Q: What is the starting design, and how does it sit on its target, the uncharacterized Caenorhabditis elegans protein F13C5.5?

The target sequence is: EICPMDKHAICNTGHLSCTCSVSQEDEAPVPEISCNALIARDLETGNFPVVSVEFDLNNSAEALEEFPEDAFRDKISSSLRVDEEDVIVLRTSCVGTDDTLTIQFVILKKDTNSSALPFAIEDLIDAESIATRMKAMGHLSQIANLDVDTIEYTEELVDLEFEPSNLE

The starting nanobody is: QVQLQESGGGLVQPGGSLRLSCAASGFTFSDYWMSWVRQAPGKGLEVVSIISSLGGATEYADSVKGRFTISRDNAKNTLYLQMNSLKPEDTAVYYCAKVGYDNAKYFDSRGPGTQVTVSS

Co-folded model of the target and the binder:
Amino acid sequence: EICPMDKHAICNTGHLSCTCSVSQEDEAPVPEISCNALIARDLETGNFPVVSVEFDLNNSAEALEEFPEDAFRDKISSSLRVDEEDVIVLRTSCVGTDDTLTIQFVILKKDTNSSALPFAIEDLIDAESIATRMKAMGHLSQIANLDVDTIEYTEELVDLEFEPSNLE
Amino acid sequence: QVQLQESGGGLVQPGGSLRLSCAASGFTFSDYWMSWVRQAPGKGLEVVSIISSLGGATEYADSVKGRFTISRDNAKNTLYLQMNSLKPEDTAVYYCAKVGYDNAKYFDSRGPGTQVTVSS
């Protein structure tokens, strides 16, 4: 039974006595963090595979005004033992609901002179290898104080100008 | 072609010191994180220490912290491991390894190793 007013003393009408249980209804937690407020990058990923990390914002302990990209890049680089400058965040986005933030990134190989979009596939560390390594590490349940839900990579190279066999 | 060559191993008494060197060629040394890995008799490989491309970040296995120091000289394409206060359990073949990510391996190359024996 739901009390019709936002005070605890108001109960069902129509009875001489009523009981209104003050239940904390299992309200879905309203995130204090709006996913849309965290969107900071919307770079065209183009025609190369990327790594995607999805964050569940429902359990975030603090409100954020912007995505902590530096903390993200620092954690990724230290965990994978690559230089932070080679970790390139391409896109932040919201998927489906306001409580899921998606970060897409790539890692550049050291033997490349290019840092400009669109990246050539041969200049990138293989996204499948990155995602597989991250999943195996077990220590990446939280990045930048945000709970990691999913780590994936894109499988689709939709541009016929790229030949996926060169990735192998 | 990546080539890594360790040197500086030998026999030393407990409490002694050794300095290992690794000469690197066939790749741009300053672009890569590097590591020392060891294998004791009858045991698997253990990561001893890791150093970032420019030397600003280091990691050590708990068993060697405070006793071993990793360093690198990018102008000489050389990786070093200073080992102090050596113990019998440090006896192992020590390998210089290059961090890489082209496959699911943390290390894509290593040298043939150098033997360190700590014994009275």
């Amino acid at each position: 039974e739901i009390c019709p007013m936002d005070k605890h003393a108001i109960c069902n009408t129509g009875h001489l006595s009523c009981t209104c249980s003050v239940s904390q209804e299992d309200e879905a937690p309203v995130p204090e963090i709006s996913c849309n407020a965290l969107i900071a990058r919307d770079l065209e990923t183009g025609n190369f595979p990327v790594v995607s990390v999805e964050f569940d914002l429902n359990n975030s302990a603090e409100a954020l005004e912007e995505f902590p990209e530096d903390a993200f890049r620092d954690k990724i680089s230290s965990s994978l033992r690559v230089d932070e400058e080679d970790v390139i965040v391409l896109r932040t986005s919201c998927v489906g609901t306001d409580d899921t933030l998606t970060i897409q990134f790539v890692i550049l190989k050291k033997d490349t002179n290019s840092s400009a979009l669109p990246f050539a596939i041969e200049d990138l560390i293989d996204a499948e290898s990155i995602a597989t390594r991250m999943k195996a590490m077990g220590h990446l349940s939280q990045i930048a104080n945000l709970d990691v839900d999913t780590i994936e990579y894109t499988e689709e190279l939709v541009d016929l100008e790229f030949e996926p066999s060169n990735l192998e | 072609q990546v080539q890594l060559q360790e040197s500086g191993g030998g026999l030393v008494q407990p409490g002694g010191s050794l300095r290992l060197s690794c000469a690197a060629s066939g790749f741009t040394f300053s672009d890569y994180w590097m590591s020392w890995v060891r294998q004791a008799p009858g045991k698997g490989l253990e990561v001893v220490s890791i150093i970032s491309s420019l030397g600003g970040a280091t990691e050590y296995a708990d068993s060697v912290k405070g006793r071993f120091t990793i360093s690198r000289d990018n102008a000489k394409n050389t990786l070093y491991l200073q080992m102090n206060s050596l113990k019998p359990e440090d006896t192992a073949v020590y390998y210089c390894a290059k961090v890489g990510y082209d496959n699911a391996k943390y290390f894509d190359s290593r040298g043939p190793g150098t033997q360190v024996t700590v014994s009275s």

A: It has no reliably predicted position on the target. Every verdict on binding here comes from computation rather than measurement, as does every structure. Residues are numbered sequentially along each chain, not by an antibody scheme.

Q: The first step is S53K+K105D+Y106W, in the binder's CDR2 and CDR3 loops, with no established contacts to lose. Would it be a gain or a loss for binding?

A: A predicted loss. This variant finds no clear position either, so contacts cannot explain the result. The start remains the running best.

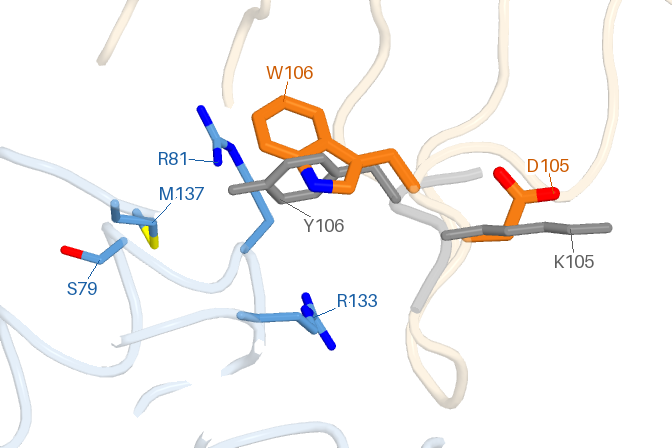
Y106W and K105D near target S79, R81, R133 and M137, with old side chains gray, new ones orange and target residues blue. Dashes in these pictures mark polar contacts in a single prediction; a bond that most other predictions lack is treated as absent in the text.

Q: I50D+A57K+K105R puts two charges into CDR2 and swaps one in CDR3, again with no established contacts beforehand. Does it reduce affinity?

A: No, it raises predicted affinity and becomes the running best. Binder D50 lies against target R81 and forms a salt bridge with it, while K57 pairs with target D74 and E84. Binder R105 only grazes target R133. Complementary charges probably help seat CDR2, though no edit is isolated here.

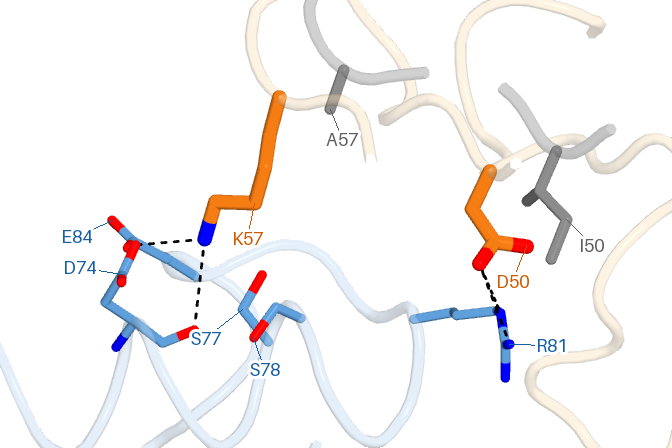
A57K and I50D with target D74, S77, S78, R81 and E84.

Q: D50I+K57A+Y101I removes those salt-bridging side chains and a CDR3 tyrosine that rests on target V82 and I125. Is this a better binder than the running best?

A: No, it is predicted to be far poorer, with no dependable placement. The missing charges are a plausible cause, but losing the tyrosine may matter too.

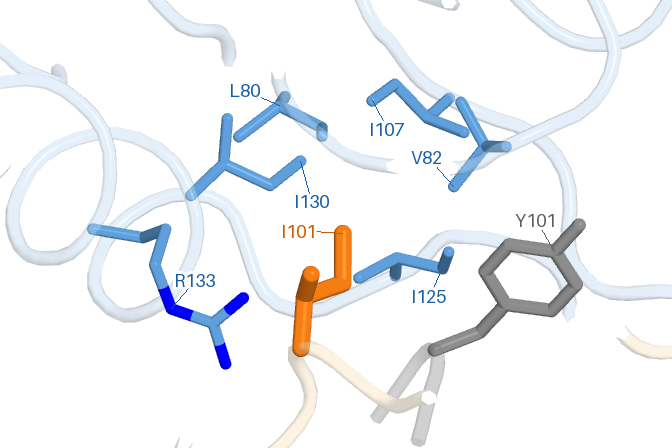
Y101I near target L80, V82, I125 and I130, with the previous binder overlaid on the new pose.

Q: D50I+S53I+K57A makes the same two reversions and replaces a CDR2 serine that hydrogen-bonds to target D83. Is binding worse or better?

A: Far worse in the prediction, and the placement is again uncertain. Isoleucine and alanine side chains cannot supply any of those polar interactions.

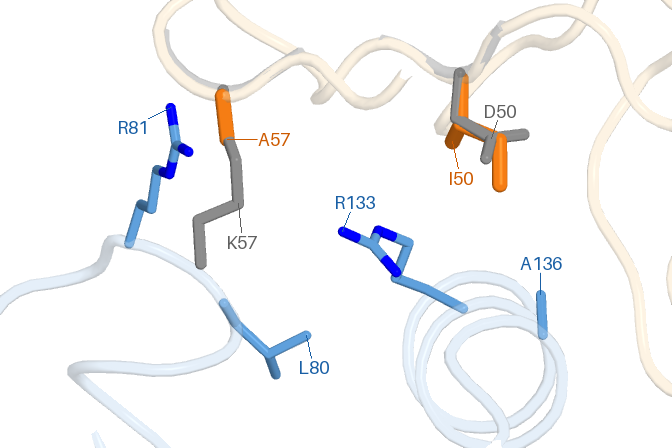
K57A and D50I near target L80, R81, R133 and A136, with the previous binder overlaid on the new pose.

Q: D50I+S53T+K57A instead keeps a hydroxyl at the position facing target D83. Relative to the running best, is it tighter or looser?

A: Far looser, as modelled, with no settled pose. A conservative edit at 53 apparently cannot make up for the missing charges.

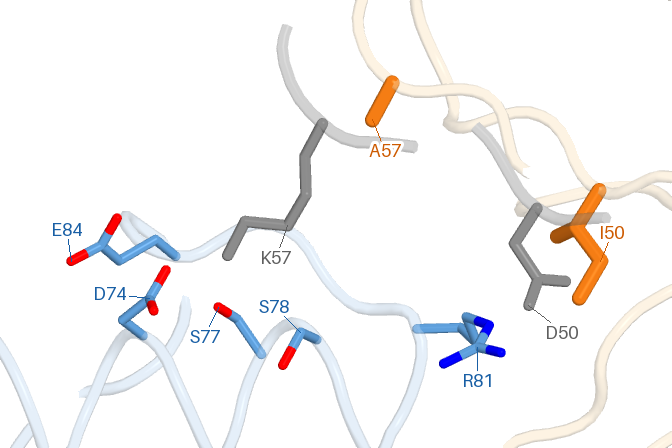
K57A and D50I with target D74, S77, S78, R81 and E84.

Q: D50I+S53D+K57A gives that serine's place to an acid. Would it be a gain or a loss?

A: A large predicted loss, without a reliable pose. Aspartate might repel target D83, but the isoleucine and threonine versions also fare badly, so repulsion is not needed to explain it.

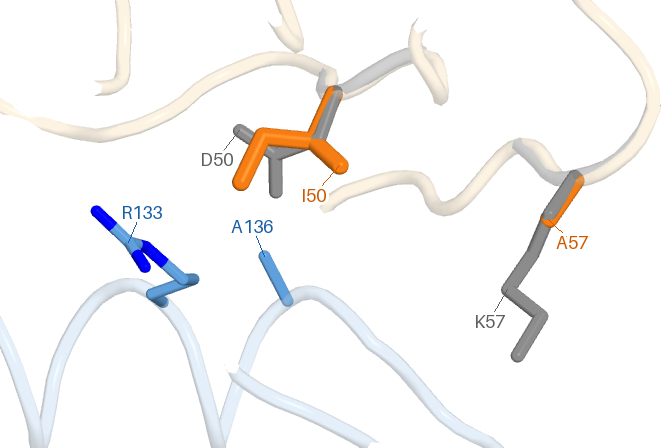
D50I and K57A near target R133 and A136, with the previous binder overlaid on the new pose.

Q: W33Y+D50I+K57A combines the reversions with a smaller ring in CDR1, where W33 lies against target S78, R81 and V82 and hydrogen-bonds to D83. Does it reduce affinity?

A: Yes, computed affinity falls sharply and the placement is unresolved. Every variant carrying D50I+K57A fares this way, which points to that pair, although each has a third edit. The running best keeps D50 and K57.

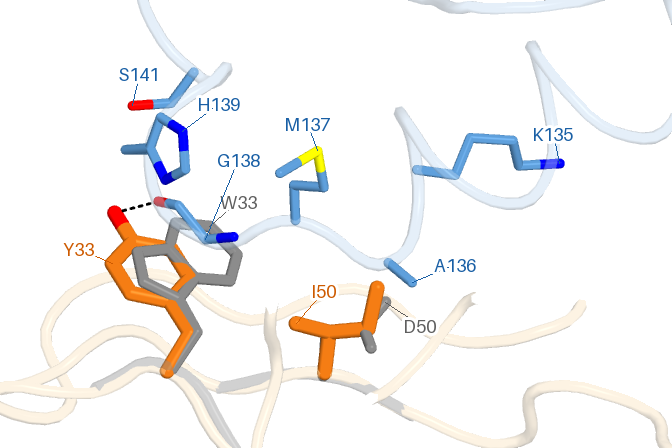
W33Y and D50I near target K135, A136, M137 and H139, with the previous binder overlaid on the new pose.

Q: V99Y enlarges a CDR3 residue that touches target R81. Is this version a better binder?

A: Yes, it is predicted to be far better, and is carried forward. Y99 still touches target R81, and its ring may offer a broader surface to the arginine. Elsewhere, binder Y101 gains contact with target K109, A104 with target I130, and R105 with the backbone of target S79. Some contacts go, including binder K57's bridge to target E84, so the interface seems to resettle.

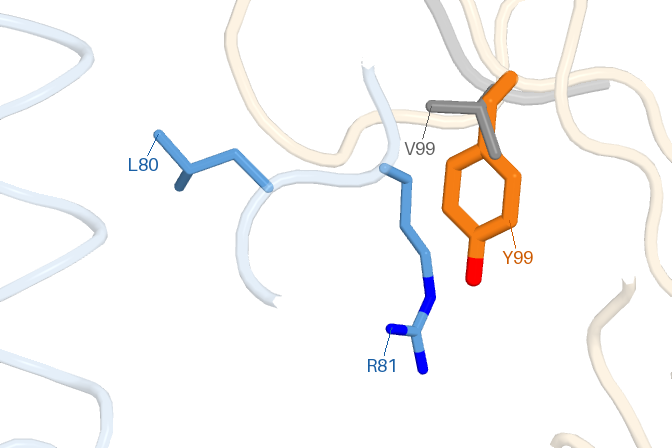
V99Y with target L80 and R81.

Q: Y101N+A104M+R105Q edits CDR3. Y101 touches target V82, K109 and K110 and hydrogen-bonds to D86 and the D83 backbone. A104 meets target I130 and R133, and R105 contacts target S79, L80, R81 and R133. Is binding worse or better?

A: Slightly worse by prediction, so the edits are dropped. M104 reaches further, to target L80, I125 and S129, but N101 loses the tyrosine's hydrogen bonds and Q105 merely brushes target R133. Added packing may partly offset those losses.

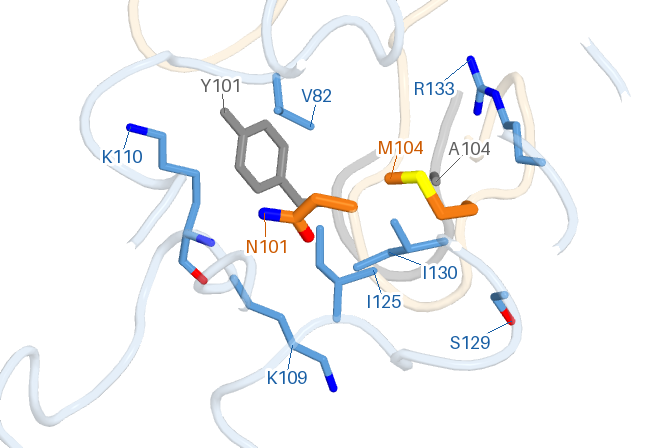
A104M and Y101N with target V82, K109, K110, I125, I130 and R133.

Q: K57V alone replaces the CDR2 lysine paired with target D74. Is the variant tighter or looser?

A: Looser, as modelled, and it is not kept. V57 makes no lasting contact and the binder shifts, with its Y60 and T69 meeting target G14 and H15. The lysine's salt bridge probably helps hold the orientation.

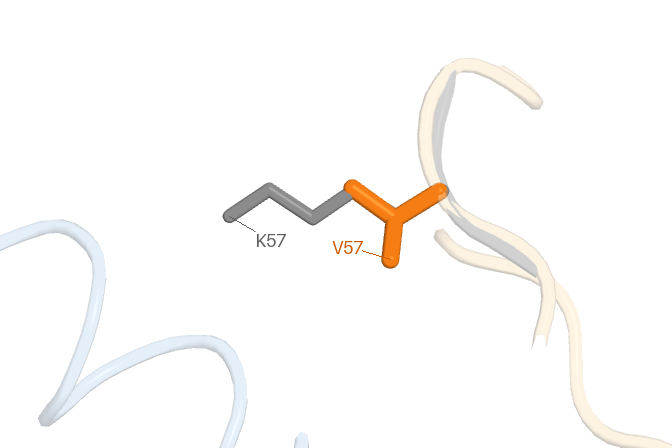
K57V, with the previous binder overlaid on the new pose and no target residue near enough to draw.

Q: In L54R+A104L+Y106D, neither L54 in CDR2 nor Y106 in CDR3 has a consistent partner, while A104 touches target I130 and R133. Would this be a gain or a loss?

A: A predicted gain, making it the running best. R54 forms a salt bridge with target E85, and D106 with target R133. L104 nestles among target L80, I125, S129, I130 and R133. Both charge pairing and fuller hydrophobic packing plausibly help, but their shares cannot be separated.

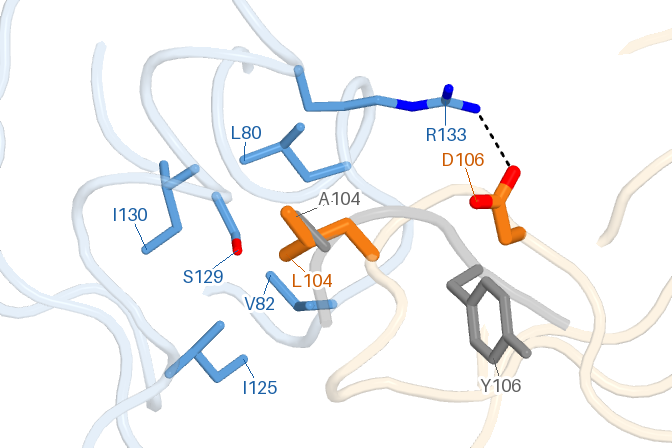
A104L and Y106D with target L80, V82, I125, S129, I130 and R133.

Q: R54Y+E59H replaces CDR2 residues that form salt bridges with target E85 and R81, respectively. Does it reduce affinity?

A: Yes, predicted affinity drops, so the running best stands. Y54 finds no stable partner, while H59 touches target R81 and hydrogen-bonds to S78. Those contacts seem not to repay the lost charge pairs.

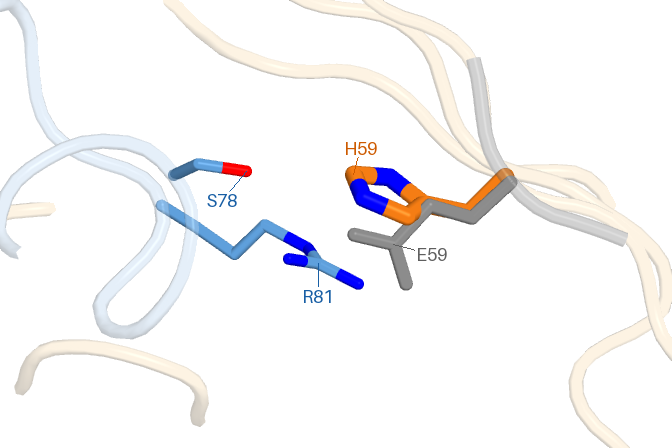
E59H with target S78 and R81.

Q: R105S shortens a CDR3 residue that lies against target L80, R81 and M137 and hydrogen-bonds with S79, L80 and R133. Is it a better binder than the running best?

A: No, they are predicted to be on par, and R105 stays. S105 keeps the packing and backbone-to-backbone hydrogen bond with target L80, which need no long side chain. Removing a positive charge beside target R81 may also offset the lost contacts.

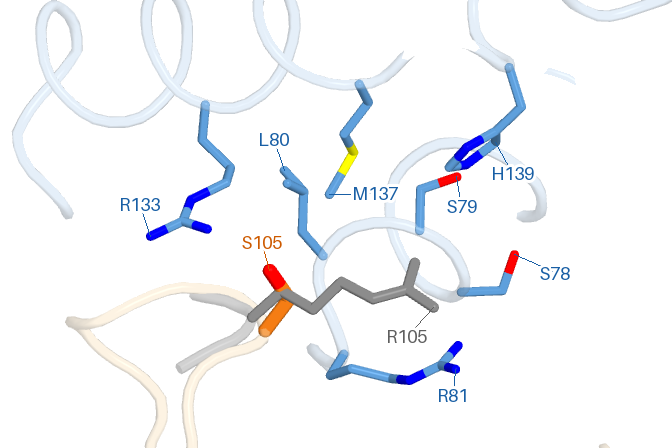
R105S with target S79, L80, R81, R133 and M137.

Q: Y99E puts an acid where the CDR3 tyrosine rests against target R81. Is binding worse or better?

A: Far worse in the prediction, so Y99 stays. E99 touches target R81 and forms salt bridges with both R81 and R133, yet binder R54 and E59 lose their bridges to target E85 and R81. Since tyrosine outperforms both valine and glutamate, a broad ring probably suits this spot better than another acid near binder D50 and E59.

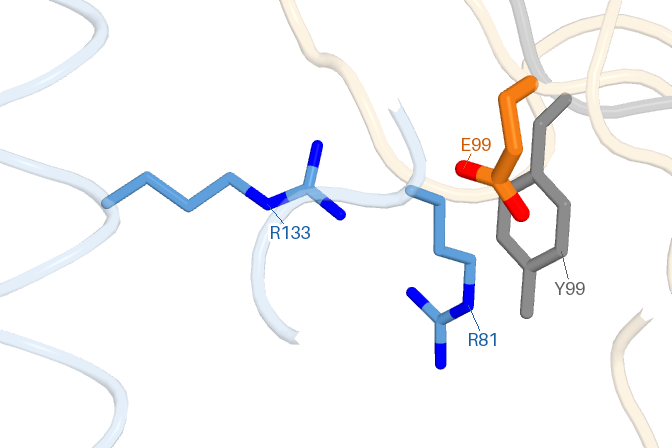
Y99E with target R81 and R133.

Q: Which design comes out best overall?

A: The one carrying I50D+L54R+A57K+V99Y+A104L+K105R+Y106D. It has a confidently modelled interface and is predicted to bind far better than the start.

Its sequence is: QVQLQESGGGLVQPGGSLRLSCAASGFTFSDYWMSWVRQAPGKGLEVVSDISSRGGKTEYADSVKGRFTISRDNAKNTLYLQMNSLKPEDTAVYYCAKYGYDNLRDFDSRGPGTQVTVSS

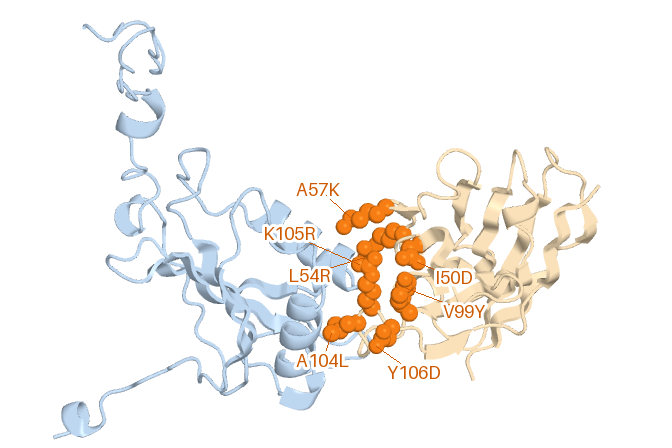
The final complex, with the target pale blue, the binder pale orange and side chains that differ from the start as orange spheres.

Q: What does this target want from a binder?

A: The predictions favor surrounding target R81 with acids at binder positions 50 and 59 and aromatic rings at 33 and 99. Around that center they favor opposite charges: binder K57 for target D74, R54 for target E85, and D106 for target R133. Leucine at binder 104 fits the hydrophobic patch of target L80, I125 and I130, while binder Y101 offers packing and hydrogen bonds. Binder position 105 accepts serine as well as arginine.

The evidence is cleanest for binder Y99 and K57, which single edits isolate; the other preferences rest on grouped edits and modelled contacts. The predictions argue against stripping the charges from CDR2, or trading the ring at 99 for an acid, even one that makes salt bridges of its own.